User: The target is the arginine repressor from Gammaproteobacteria.

Target sequence: MPTTSSPLKNLVLDIDHNDAVVVIHTSPGAAQLIARMLDSLGKTEGILGTIAGDDTIFTTPASGFSVKDLHEAILVLFEQEL

Starting nanobody, numbered sequentially like the target: QVQLVESGGGSVQAGGSLRLSCAASGVTSNIILMGWFRQAPGKQREFVAAIIVKYDDPYYADSVKGRFTITRDNAKNTMYLQMDSLKPEDTAVYYCNAFLRDSSGTLYNYWGQGTQVTVSS

Predicted structure:
Amino acid sequence: MPTTSSPLKNLVLDIDHNDAVVVIHTSPGAAQLIARMLDSLGKTEGILGTIAGDDTIFTTPASGFSVKDLHEAILVLFEQEL
Amino acid sequence: QVQLVESGGGSVQAGGSLRLSCAASGVTSNIILMGWFRQAPGKQREFVAAIIVKYDDPYYADSVKGRFTITRDNAKNTMYLQMDSLKPEDTAVYYCNAFLRDSSGTLYNYWGQGTQVTVSS
């Protein structure tokens, strides 16, 4: 069965990626909370680490995960469309 | 089976205080986040406050910073929301949430039934 989405999904505005990182845009002031939740999920979920400002999070895949895999996992976590 | 039960809601005059409790039972897994959300009539459920359990870090919506304090008692799996300096716009049904990972690695949300908070002018 698919995993249940995060209760913070309404604070996430946009999730995109390039060849190296996934970028998450959030409601103002929410980036630190969401990034900390992602850090708590950790490498098991493909998250190597996060850097967060006020409304933007950069995150990169752990070994064994592609950026595309990580992007898809984060979309599912926050119930976002491709 | 995880169950969350809120208590402590009620009616209060503006400027007053209430303390909400959320008791979690049946938790055998890693809790990632415990939080409070609220929903006023005709509006979407909105984030109020949360704790990221691994780091014991509290976070607040801007509208409640400085007025609300979230705490958690690890020993009892109970979370509290101290609400001070209440305003009429704080009127809502308040829901507690637990976001957790089971032993298979699957993520789940659990929600309480809600407790009404009413703040009169």

Reply: All the structures and binding outcomes that follow are computed predictions rather than measurements.

User: What does D57Y do in the nanobody's CDR2?

Reply: It is predicted to be harmless. D57 forms a salt bridge with target R36, whereas the tyrosine finds no steady partner. Losing that charge pair costs nothing evident, so it seems dispensable. With no gain either, the starting design remains the baseline.

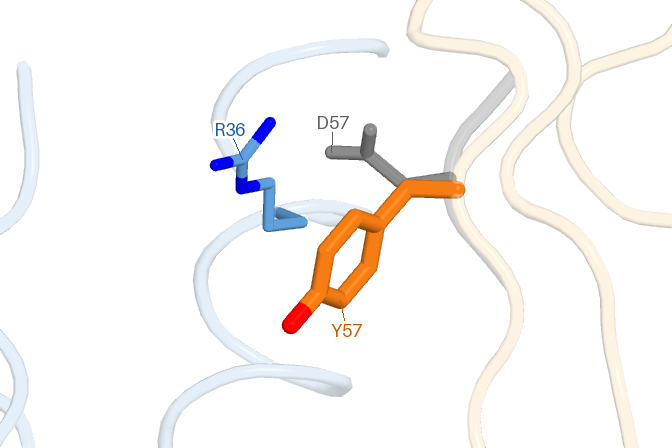
D57Y is shown beside target R36, with the old side chain gray, the new one orange and target residues blue. Throughout, dashed lines are the polar contacts of just the one model drawn; the text follows the consensus of the predictions, so the two can differ.

User: What about Y59P in CDR2 together with T106P in CDR3?

Reply: This mutant is predicted to be very harmful. Y59 lies against Q32, L33 and R36 on a target helix, and proline keeps only R36. Binder position 106 moves from target T3 to E79 as the pose shifts, and the binder's I32, L33 and F37 lose their hold on target L41, L8 and P7, respectively. Lost aromatic surface or a constrained backbone could be responsible, but this pair alone cannot say which substitution matters.

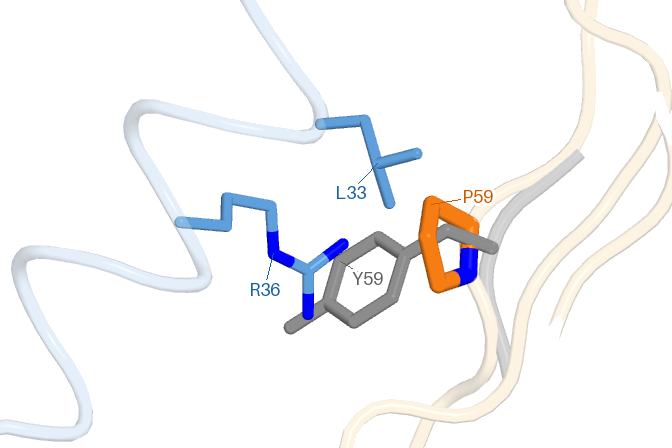
Y59P is shown with target L33 and R36, the old binder laid onto the new pose.

User: And I52D in CDR2 with F99L in CDR3?

Reply: The pair is predicted to be severely harmful. In the baseline, I52 rests on target L33, R36 and M37, while F99 spans S5, S6, P7, M37 and L77. The mutant cannot be placed confidently, so there are no new contacts to read. Putting a charge against a largely hydrophobic patch and shrinking a central aromatic side chain are both plausible causes.

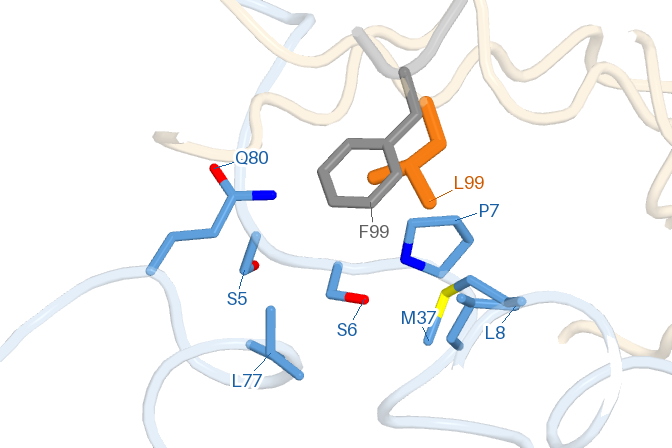
F99L is shown among target S5, S6, P7, L8, M37, L77 and Q80.

User: How does L33F in CDR1 fare alongside Y108I in CDR3?

Reply: Together they are predicted to be harmful. Binder L33 touches target L8, and the larger phenylalanine reaches P7 as well. Position 108 only grazes target T4 with either side chain. Elsewhere, binder R101 loses its hydrogen bond to the backbone of target L41. The added bulk may disturb the fit, though neither substitution is isolated.

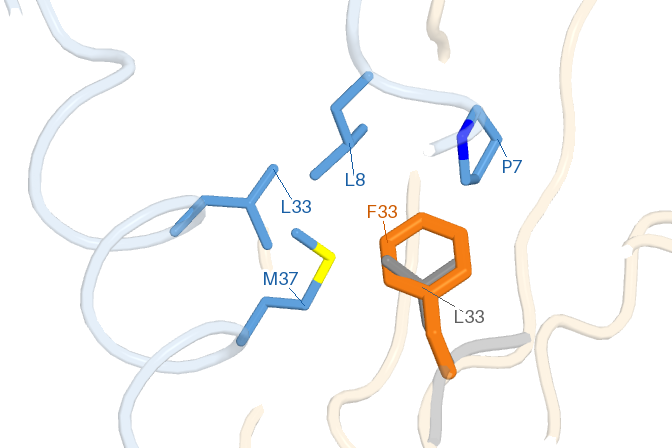
L33F is shown with target P7, L8, L33 and M37.

User: What happens with Y55F in CDR2?

Reply: That one is predicted to be harmless. Both rings lie against target R36, D39 and S40, which suggests the tyrosine hydroxyl adds little. The baseline still keeps Y55.

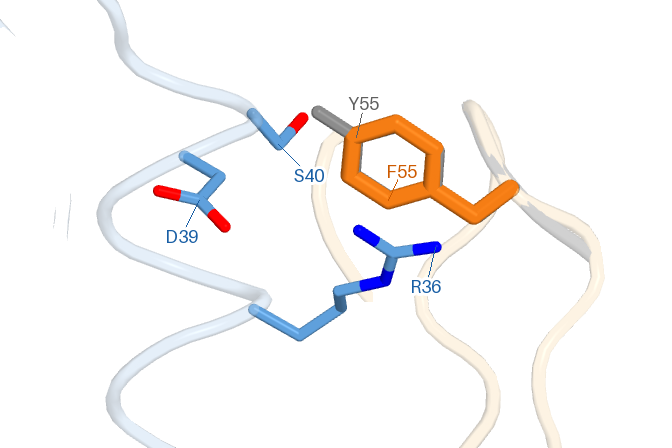
Y55F is shown against target R36, D39 and S40.

User: And S104G in CDR3?

Reply: It is predicted to be neutral. Neither serine nor glycine makes a lasting contact with the target, and any extra loop flexibility has no apparent effect.

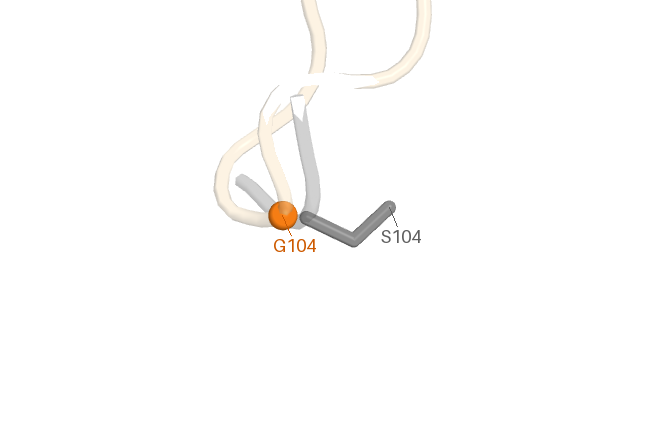
S104G is shown with no target residue close enough to draw.

User: What does T106P do by itself?

Reply: Alone, it is predicted to be harmless and is not carried forward. Threonine touches target T3, and proline gives up that contact without replacing it. This points to Y59P as the likely source of trouble in the earlier pair.

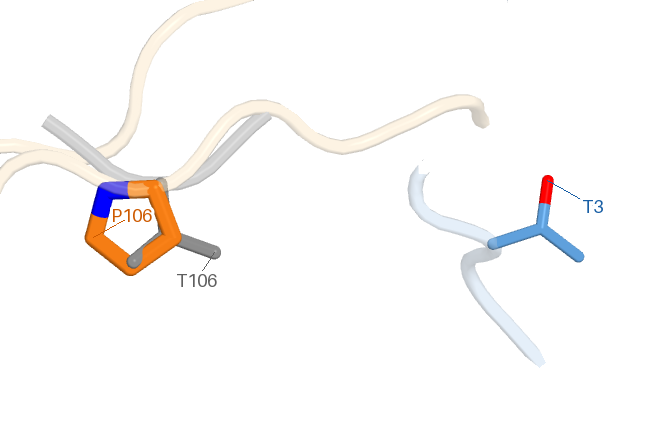
T106P is shown near target T3.

User: What about L33H in CDR1 with Y59K in CDR2?

Reply: This combination is predicted to be strongly harmful. Histidine at binder position 33 touches target P7 instead of L8. Lysine at 59 keeps target L33 but loses Q32 and R36, and binder F99 comes away from target M37. Both substitutions bring polar groups to hydrophobic surface, and the lysine may also be repelled by R36, so either could be to blame.

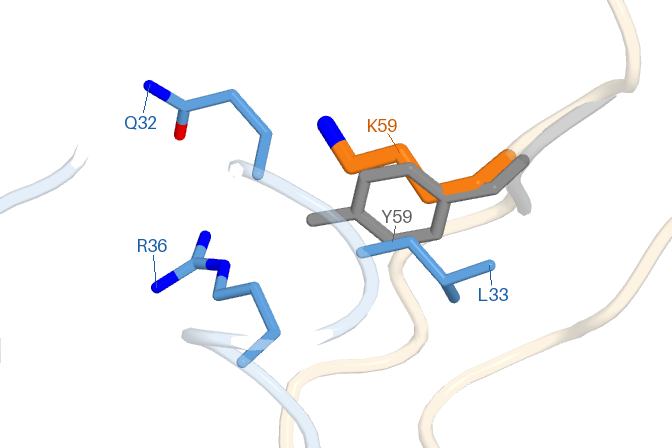
Y59K is shown with target Q32, L33 and R36.

User: How does V53E in CDR2 turn out?

Reply: It is predicted to be harmless, leaving the baseline unchanged. Neither side chain engages the target steadily, but the neighbors rearrange. Binder Y59 gains a hydrogen bond to target R36, Y55 loses target D39 and S40, and D57 loses its salt bridge. Once again that bridge looks optional.

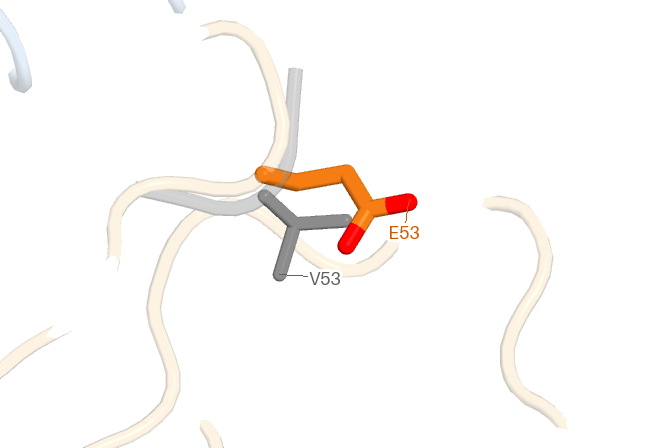
V53E is shown with no target residue within drawing range.

User: What if Y55F is combined with N109T in CDR3?

Reply: This mutant is predicted to be helpful and becomes the baseline. F55 keeps the tyrosine's contacts with target R36, D39 and S40. Like asparagine, T109 hydrogen-bonds to the backbone of target S5 and rests on P7, but it adds a backbone-to-backbone hydrogen bond with T3. Binder Y108 also settles against target T4. In exchange, binder F47 loses target L8, F99 loses S5, and R101 loses its bond to the L41 backbone.

Since Y55F alone is neutral, N109T probably supplies the gain. Threonine favors an extended backbone, which may help CDR3 line up with the target's N-terminal segment.

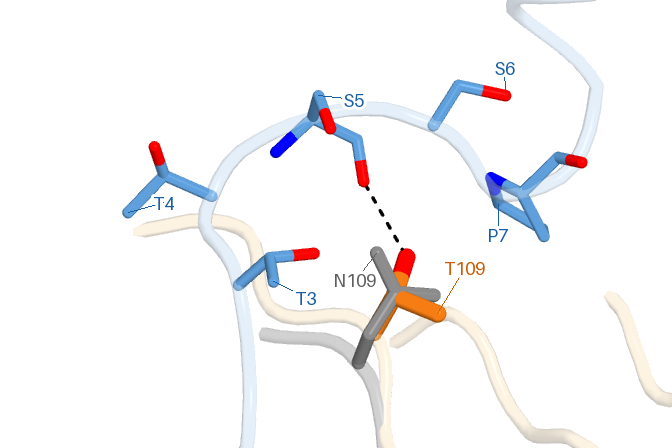
N109T is shown alongside target T3, T4, S5, S6 and P7.

User: From there, what about I31T in CDR1 with the reversal F55Y?

Reply: The two are predicted to be harmless, and neither is kept. Position 31 has no stable target contact before or after, and Y55 covers target R36, D39 and S40 just as F55 does. The two rings again appear interchangeable.

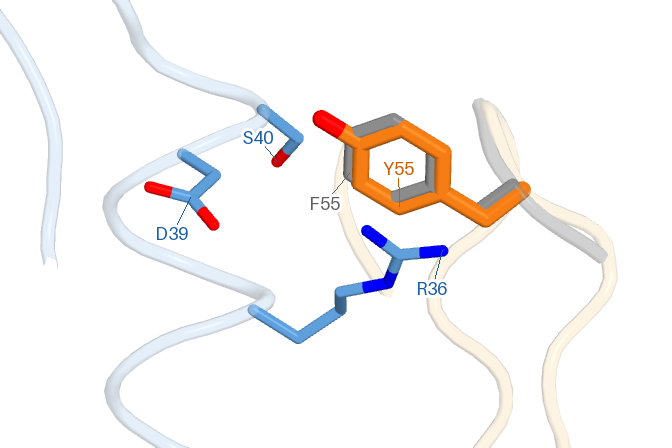
F55Y is shown against target R36, D39 and S40.

User: And Y59L in CDR2 with Y108N in CDR3?

Reply: They are predicted to be very harmful. Leucine at 59 touches target A30 and L33 but gives up Q32 and R36. Y108 lies against target P2 and T4 in this baseline, and asparagine retains only P2. Binder I32 also loses target L41. Every mutant so far that replaces Y59 fares badly, which suggests its broad ring matters, although each carries a second substitution.

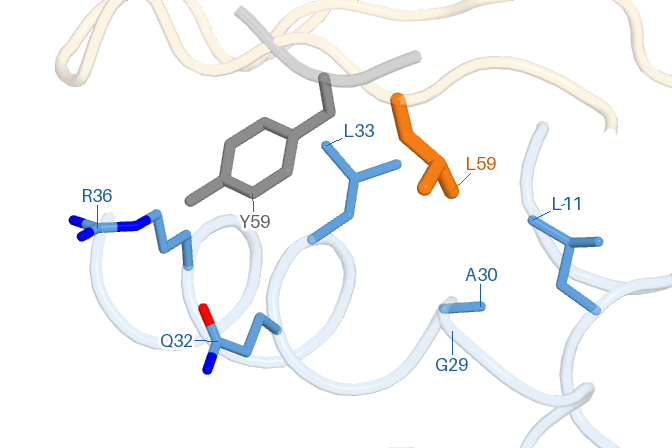
Y59L is shown with target L11, G29, A30, Q32, L33 and R36.

User: What does P58T do in CDR2?

Reply: It is predicted to be helpful, and it joins Y55F and N109T in the baseline. Neither proline nor threonine contacts the target steadily, so the contacts do not explain the gain. Freeing the backbone next to binder Y59 might let the loop sit better, but that is conjecture.

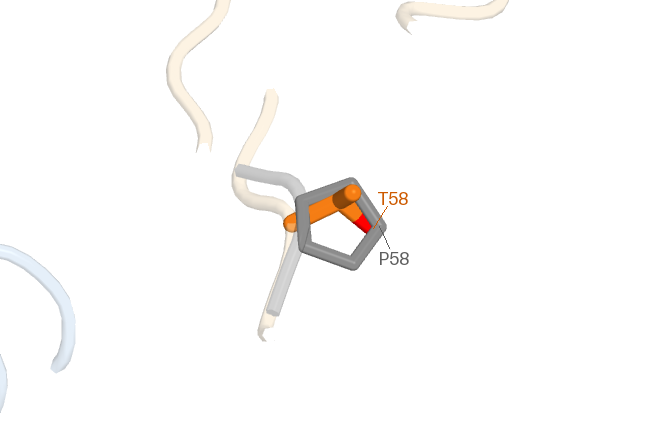
P58T is shown with no target residue near enough to include.

User: How about Y108L in CDR3?

Reply: The swap is predicted to be harmless, with no gain to carry forward. Leucine touches target P2 and T4 as tyrosine does, so a sizeable nonpolar side chain seems sufficient without an aromatic ring.

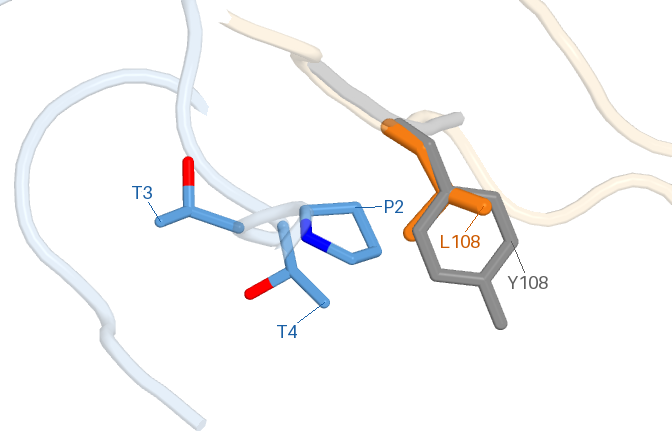
Y108L is shown with target P2, T3 and T4.

User: And A50N in CDR2 together with Y108D?

Reply: That mutant is predicted to be highly harmful. A50 only brushes target L33, while asparagine presses a polar amide against that hydrophobic side chain. Aspartate at 108 keeps target P2 but loses T4, as asparagine does there. Crowding at 50 and lost nonpolar surface at 108 could each contribute.

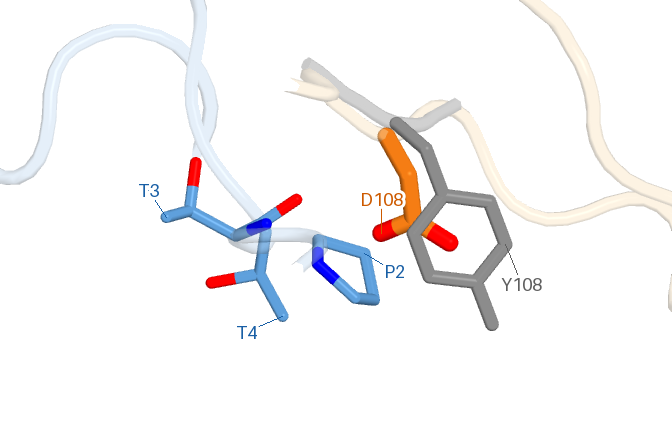
Y108D is shown with target P2, T3 and T4.

User: What happens when Y108L is paired with S103T, also in CDR3?

Reply: The pair is predicted to be neutral, so the baseline stands. Position 103 has no consistent target partner as serine or threonine, and L108 again preserves the contacts with target P2 and T4.

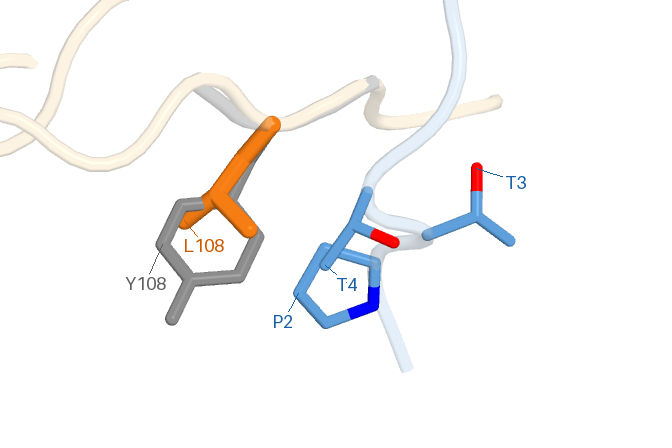
Y108L, from the double mutant, is shown with target P2, T3 and T4.

User: What about N30R in CDR1?

Reply: It is predicted to be harmless and is not retained. Neither asparagine nor the longer, charged arginine establishes a steady contact with the target.

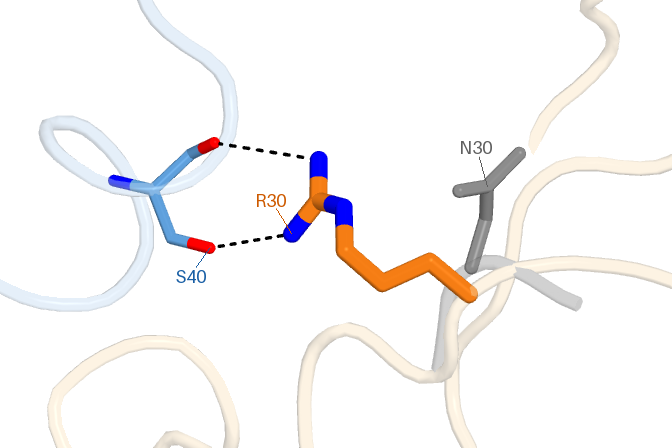
N30R is shown near target S40.

User: Which design comes out best overall?

Reply: The one carrying Y55F, P58T and N109T. It is predicted to bind better than the starting nanobody, and its modelled interface is confident.

Final sequence: QVQLVESGGGSVQAGGSLRLSCAASGVTSNIILMGWFRQAPGKQREFVAAIIVKFDDTYYADSVKGRFTITRDNAKNTMYLQMDSLKPEDTAVYYCNAFLRDSSGTLYTYWGQGTQVTVSS

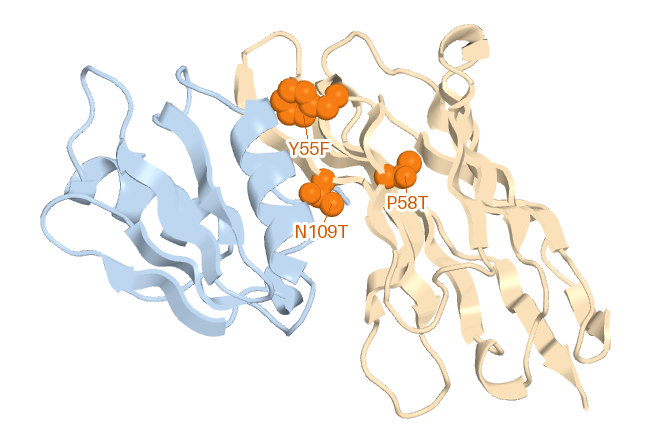
The final complex is shown with the target pale blue, the binder pale orange and the side chains that differ from the start as orange spheres.

User: What does this target want from a binder?

Reply: The predictions favor mostly hydrophobic coverage of two neighboring surfaces. On the target helix running through Q32 to L41, they favor binder I52 against L33 and M37, Y59 across Q32, L33 and R36, and either phenylalanine or tyrosine at 55. Threonine is preferred to proline at 58, apparently for an indirect reason.

Along the target's N-terminal segment, they favor T109 with its backbone hydrogen bonds, and tyrosine or leucine at 108 against P2 and T4. Binder F37, N97, F99 and W111 gather around target P7, and F99 also reaches M37 and L77, linking the two surfaces. Binder L33 covers target L8 and M37.

The predictions argue against replacing Y59, shrinking F99, enlarging binder L33, or putting polar or charged side chains at 33, 50, 52 or 108. These warnings all come from double mutants, so individual blame is uncertain. The D57 salt bridge appears optional, and the substitutions tried at binder positions 30, 31, 53, 103, 104 and 106 show no predicted benefit.